The target is diadenosine hexaphosphate hydrolase from Bacillales.

Target sequence: MPLTVWKGAAAVVVEEGRMLMIKSKETNAWSIPSGGLEESETPEQACIREVWEETGYKVAIHEELPVKRTQIGDYDVTTHYFLCEKIAGFISYQDPDAEVEEIGWKTAEEISGLVHNYPEDVEMLVSLVQKSVGEEV

Starting nanobody, numbered sequentially along the chain: EVQLVESGGGLVQPGRSLTLSCAASGSISNNFIDGWYRQAPGKQRELVAAIDSGGTDQADSVKGRFTISRDNAKNSIYLQMNSLRPEDTALYYCARIYVGYSSKLYWGQGTQVTVSS

Co-folded model of the target and the binder:
């Protein structure tokens, strides 16, 4: 049987040494805004949409990050990561299904101490948020 | 917490159709991969059909006969089974995976489908 390939997008939104993160009611764990691609949607479109739906922010994509590929059960999972900048909005999630428990901006130290949906991402997230503190003006 | 409850099983004659339903509780998310599995007596549980935000897929043994769908507004997953055969006789399970490291495959209790003349 051909395996189903799930495709998703995830947004690394950084600002002043903090990263935008959400806590999922389903897992009681934290991640960056993310979700599956919809039909005919590009990964970039999904990234921007997921941030808006989950947090109320509008973002611009600055850079594509390495793609993550994993296998969960019978499924191949591909996740496209994007480095993003907040361009408008305020924290207000559009969550009619009550998926998001909490939204917050997290420092590198906080990220290291959270319970993550994707523990394999933590090293990358900490690195990216630390770069945002010491990075170009 | 995700809970899954299947319904719609029963005894049907070969060549007939049946629709299975799965009511899910908890959040709705396009991070869920939903599937129907089946287990016939003496056999291993097998994936029959799967659906996610990007589309559907089916096992070769049911291709062209079974169609999975879902209604996110009702948090429900469906399996349309056409042209049923005796070899489709099995206990059918709804399953849901949240995509994440701590993710867990959630199972329903199953609904029996018996195809017999």
């Amino acid at each position: 049987m051909p395996l189903t390939v799930w495709k998703g997008a995830a947004a690394v939104v950084v600002e002043e040494g903090r990263m935008l993160m959400i806590k999922s009611k389903e897992t009681n764990a934290w991640s960056i805004p993310s979700g599956g691609l919809e039909e005919s949607e590009t990964p970039e479109q999904a990234c921007i949409r997921e941030v808006w739906e989950e947090t109320g922010y509008k973002v611009a994509i600055h850079e594509e990050l390495p793609v993550k590929r994993t296998q969960i059960g019978d499924y191949d999972v591909t996740t496209h990561y994007f480095l993003c900048e907040k361009i408008a909005g305020f924290i207000s999630y559009q969550d009619p299904d009550a998926e998001v428990e909490e939204i917050g901006w997290k420092t590198a130290e906080e990220i290291s101490g959270l319970v993550h949906n994707y523990p394999e991402d933590v090293e990358m997230l900490v690195s990216l948020v630390q770069k945002s503190v010491g990075e170009e003006v | 917490e995700v809970q899954l409850v299947e319904s719609g099983g029963g005894l049907v004659q070969p060549g007939r159709s049946l629709t299975l339903s799965c009511a899910a509780s908890g959040s709705i998310s396009n991070n869920f991969i939903d599937g129907w599995y089946r287990q016939a007596p003496g056999k291993q549980r097998e994936l029959v059909a799967a659906i996610d935000s990007g589309g559907t897929d089916q096992a070769d043994s049911v291709k062209g006969r079974f169609t999975i769908s879902r209604d996110n507004a009702k948090n429900s997953i469906y399996l349309q089974m056409n042209s049923l055969r005796p070899e489709d006789t099995a206990l059918y399970y709804c399953a849901r995976i949240y995509v994440g490291y701590s993710s867990k495959l959630y199972w329903g209790q199953g609904t029996q489908v018996t195809v017999s003349s």

Every structure and binding outcome here is a computational prediction, with no assay behind it.

What impact do N30G and G100P have on the nanobody's binding strength? Predicted binding strength decreases. In CDR1, N30 rests against the target's G35 and G36 and hydrogen-bonds to its E50 and G36 backbone, using a side chain that glycine lacks. Proline may also constrain CDR3, where G100 only grazes the target. Either change could be responsible, and neither is kept.

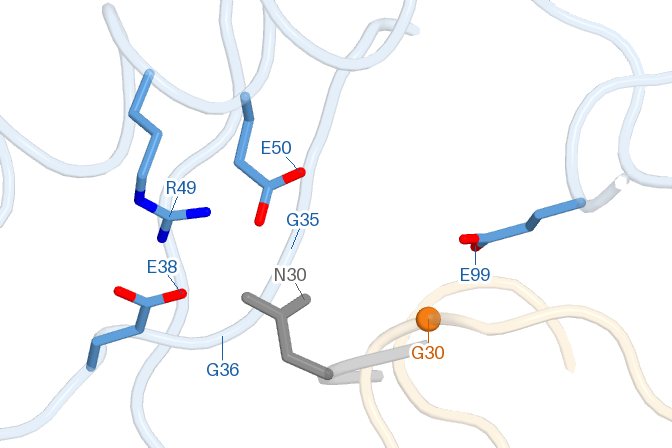
N30G overlaid on the earlier pose near target G35, G36 and E50, with the old side chain gray, the new one orange and target residues blue. Throughout, dashed lines are the polar contacts of just the one model drawn; some don't hold up in repeat predictions, and the text doesn't count them.

In the computational model, do D57H and A59V tighten or loosen the complex? Neither; modelled binding is about the same. In CDR2, D57 only brushes the target's L3 and T4, whereas histidine packs against both and hydrogen-bonds to the L3 backbone. V59 just reaches that same leucine, and the binder's Y98 gains a hydrogen bond to target E99. The added contacts bring no clear benefit, so the starting design stays.

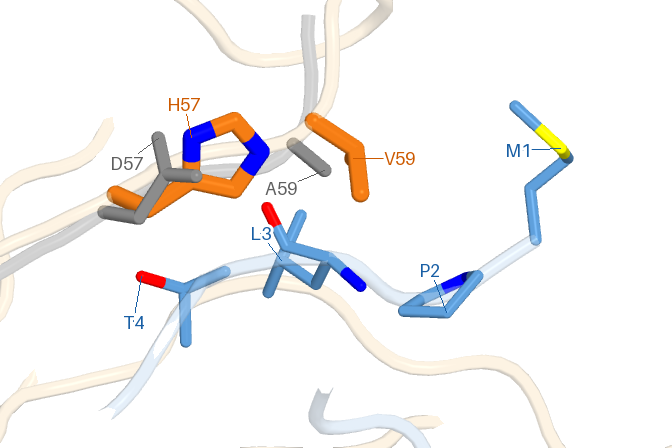
D57H and A59V beside target L3 and T4.

Relative to the best design so far, would F32Y and I33V be expected to raise or lower binding? Lower it, most likely. The binder's F32 lies against target E26, and its I33 against target W6 and Y75. Shortening isoleucine may loosen that aromatic packing, though the hydroxyl added at position 32 could also matter.

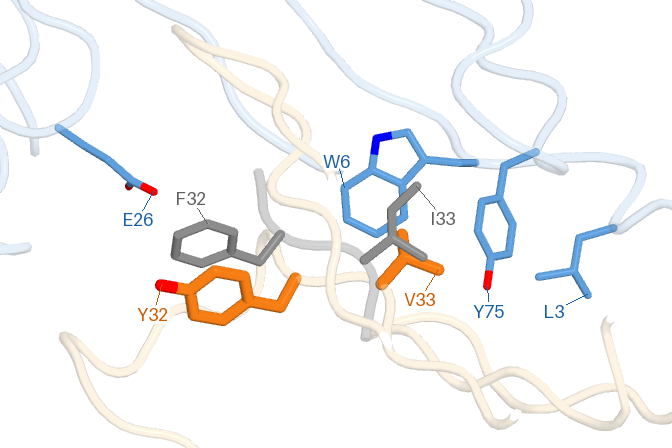
F32Y and I33V with target W6, E26 and Y75.

True or false: with V99F, the nanobody no longer binds as well as the best design so far? True, it is predicted to bind less well. In CDR3, V99 nestles against the target's W6 and V77 while its backbone hydrogen-bonds to target Y118. The candidate cannot be placed reliably, but a phenyl ring is plausibly too bulky for a site that suits valine.

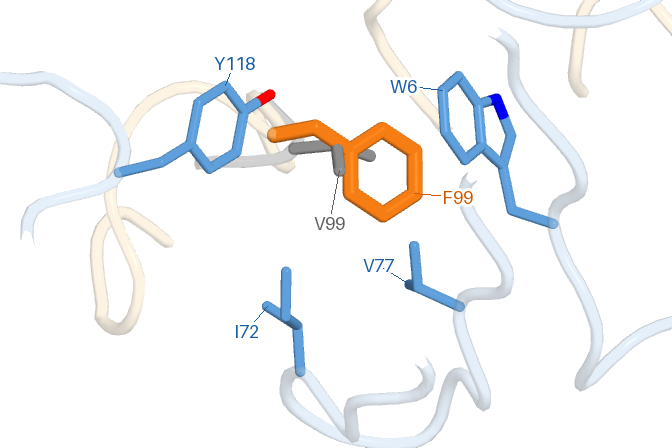
V99F among target W6, I72, V77 and Y118.

What happens to binding if we go with S27F and S102I? Predicted binding gets weaker. In CDR1, S27 hydrogen-bonds to target E26 through both backbone and side chain, while S102 in CDR3 only skims target T27 and N117. Losing the hydroxyl beside a glutamate is a possible cause, although the changes are not tested separately.

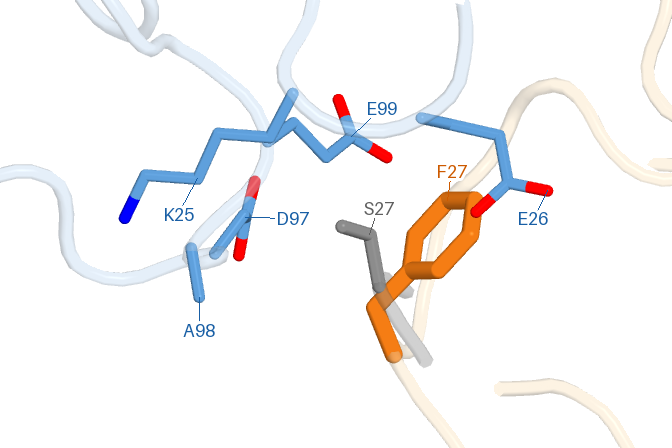
S27F near target K25, E26 and D97.

How would N30G and V99F together change the interaction? They would weaken it, according to the model. This pairing removes the binder's polar side chain at target G36 and E50 and enlarges the one against target W6 and V77. V99F is already unfavorable alone, so the result says little about N30G.

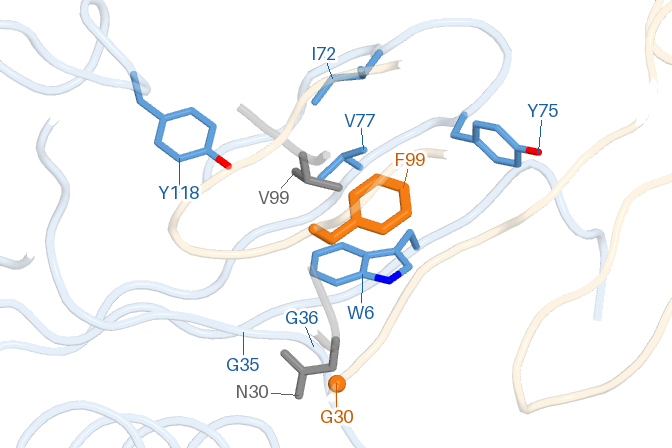
N30G and V99F with target W6, G35, G36 and V77.

What is the impact of S29Q on binding strength? Computed binding strength decreases. S29 in CDR1 hydrogen-bonds to the target's E99. Glutamine can donate hydrogen bonds too, but its longer side chain may put the donor in an awkward place.

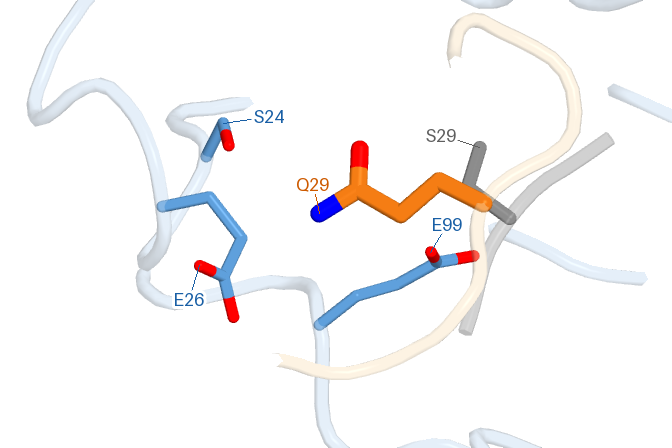
S29Q near target S24, E26 and E99.

Does G54T tighten or loosen the modelled complex? It loosens it. G54 in CDR2 makes only glancing contact with target L37, so the contacts do not explain the loss. The loop may need a backbone shape that glycine adopts more easily than branched threonine.

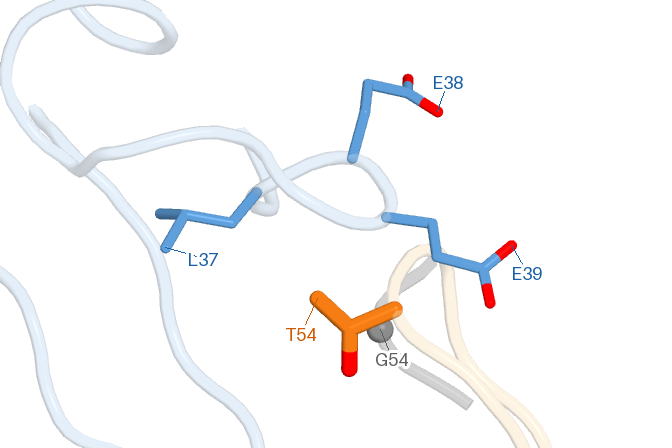
G54T beside target L37, E38 and E39.

Would S27E and G100N be expected to raise or lower binding? Lower it, most likely, and by a lot. The binder's S27 gives up its hydroxyl for a negative charge beside target E26, which suggests repulsion. Asparagine also adds bulk where the binder's G100 sits near target I72, N117 and Y118, and may share the blame. The starting sequence remains the best design so far.

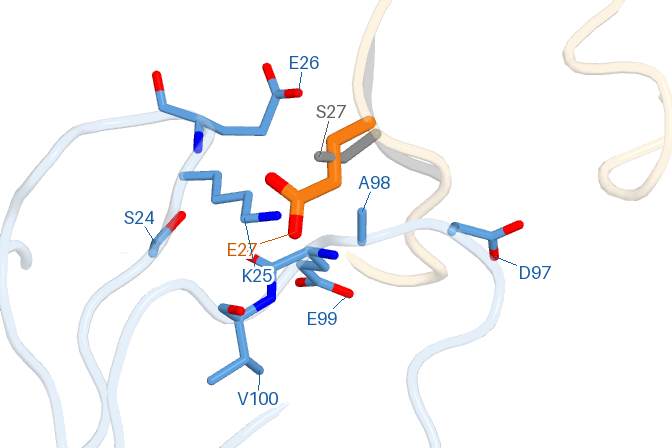
S27E overlaid on the earlier pose near target E26, D97 and E99.

True or false: with G100K and S103E, the nanobody no longer binds as well? False; it is predicted to bind far better, and both changes carry forward. Where glycine made little contact, K100 forms salt bridges with the target's E54 and E99 and hydrogen-bonds to its S34 backbone. E103 packs against target I72, which serine hardly reached. A long, positive side chain among acidic residues is an appealing explanation, but the credit belongs to the pair.

The pose also shifts. In CDR3, Y98 gains a hydrogen bond to target E99, and Y101 engages target S24 and Y118. In CDR1, S29 loses its bond to target E99, and N30 lets go of target G35 and E50.

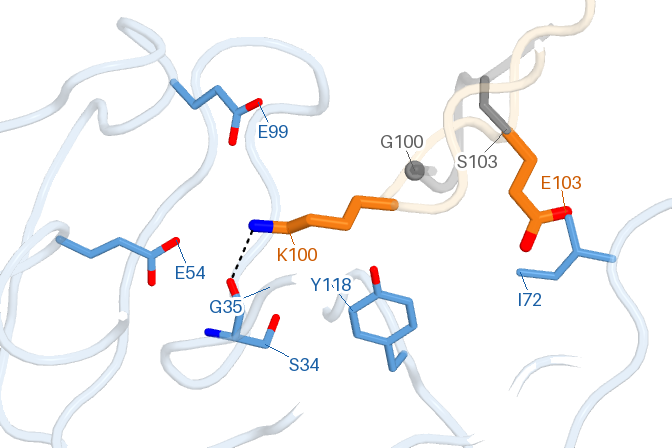
G100K and S103E near target S34, E54, I72 and E99, with the old binder overlaid on the new pose.

What happens to binding with I33L and V99D? Predicted binding gets much weaker. In the best design so far, I33 sits against target V5, W6 and Y75, and V99 also leans on that tryptophan. Aspartate probably pays heavily for bringing charge into this hydrophobic patch, and leucine's different branching may add to the cost.

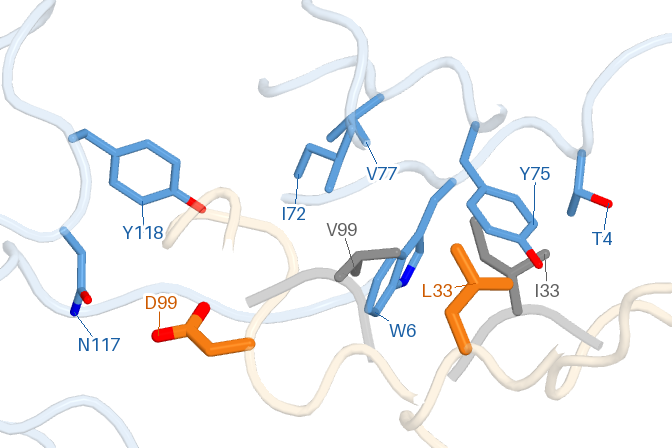
I33L and V99D around target W6, Y75 and V77.

How would G55A and V99Y change the interaction? They would weaken it greatly in the model. Binder position 55 just brushes target V5 either way. Tyrosine at 99 keeps valine's contact with target W6 and adds target I72, so the contacts alone do not explain the drop. Crowding would fit the earlier V99F result, though alanine could also strain CDR2.

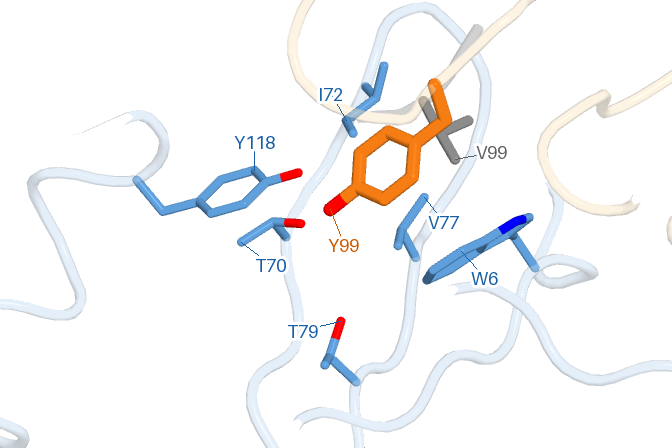
V99Y among target W6, I72, V77 and Y118.

What impact do I33F and D52L have on binding strength? Predicted binding strength falls sharply. The binder's I33 and D52 both pack against target V5 and W6, and D52 also hydrogen-bonds to the W6 backbone. Leucine's side chain cannot make that bond, and two bulkier residues may overfill the space. With no reliable pose, that remains an inference.

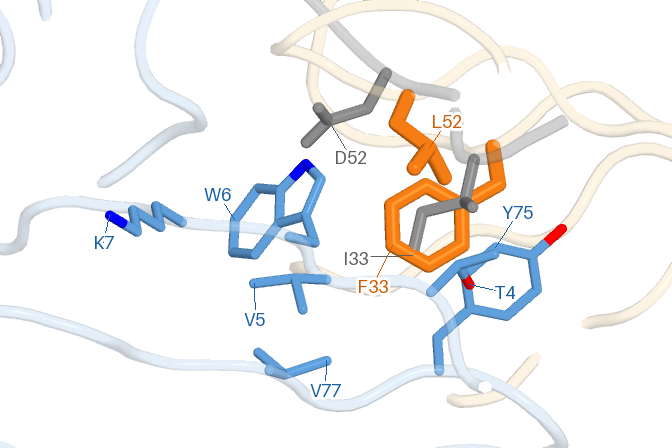
I33F and D52L beside target V5, W6 and Y75.

In the model, do D52G and Q58Y tighten or loosen the complex? They tighten it, and both are kept. With the aspartate side chain gone, the binder's G52, S53 and G54 form backbone-to-backbone hydrogen bonds with target V5. S53 also trades its bond to the target's L37 backbone for one to the K7 backbone. Glycine seems to let CDR2 lie closer to the target, which leucine presumably would not. Q58 only grazed target L3 and Y58 makes no lasting contact, but an indirect contribution is possible.

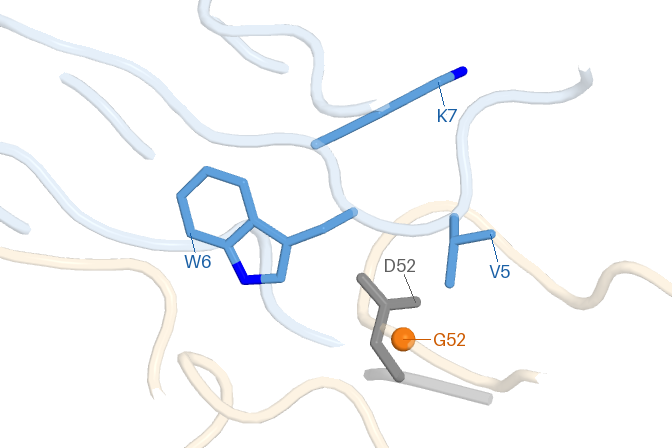
D52G alongside target V5, W6 and K7.

Relative to the best design so far, would I97L be expected to raise or lower binding? Raise it, most likely, so it is kept. This CDR3 residue packs against target I72 and Y75 both before and after. Elsewhere, the binder's L47 and D57 gain packing against target L3, and its S53 against target G36. The binder's N30 and Y37 lose hydrogen bonds to the target's L37 backbone and Y75 respectively, and K100 loses its salt bridge to target E99. Leucine's shape may let the interface settle more comfortably, though no single contact explains the gain.

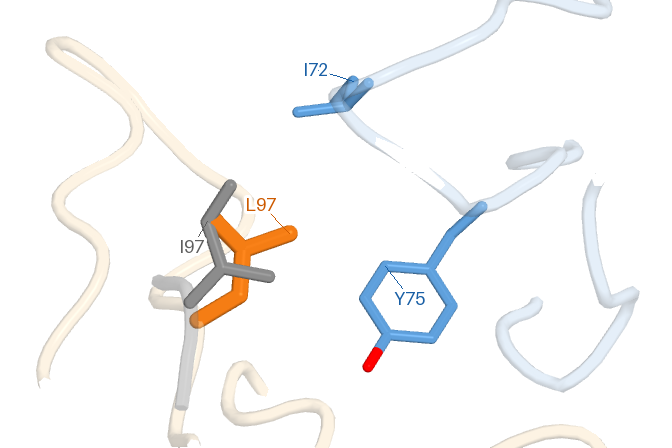
I97L against target I72 and Y75.

The best design overall carries D52G, Q58Y, I97L, G100K and S103E. Its interface is confidently modelled, and it is predicted to bind far better than the start.

Its sequence: EVQLVESGGGLVQPGRSLTLSCAASGSISNNFIDGWYRQAPGKQRELVAAIGSGGTDYADSVKGRFTISRDNAKNSIYLQMNSLRPEDTALYYCARLYVKYSEKLYWGQGTQVTVSS

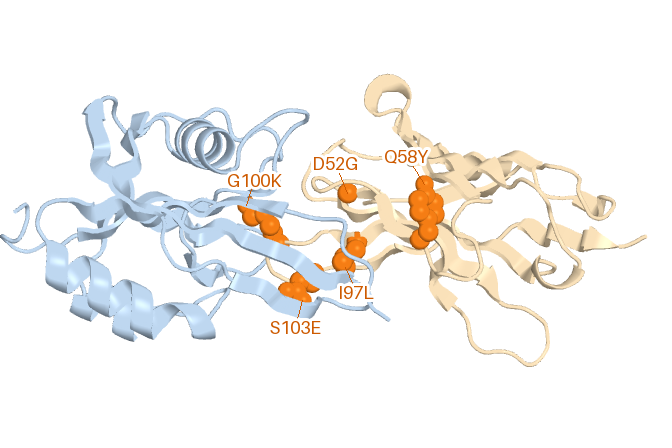
The whole final complex, with the target pale blue, the binder pale orange and side chains that differ from the start as orange spheres.

So what does this target want from a binder? The predictions favor medium-sized aliphatic side chains against its W6, I72, Y75 and V77 surface, supplied by the binder's I33, L97 and V99. They favor lysine at binder position 100, reaching target E54 and the S34 backbone, together with glutamate at 103 against target I72. In CDR2, they favor small residues from 52 to 55, whose backbone can pair with target V5; glycine at 52 is tested only alongside Y58. Polar N30 and N31 hold CDR1 to the target's G36 backbone.

The predictions argue against phenylalanine at binder position 99 and, in the starting pose, glutamine at 29 or threonine at 54. Paired changes also cast suspicion on tyrosine or aspartate at 99, leucine at 52, and replacing S27 or I33. Extra bulk and extra contacts do not by themselves improve predicted binding; shape and charge appear to matter more.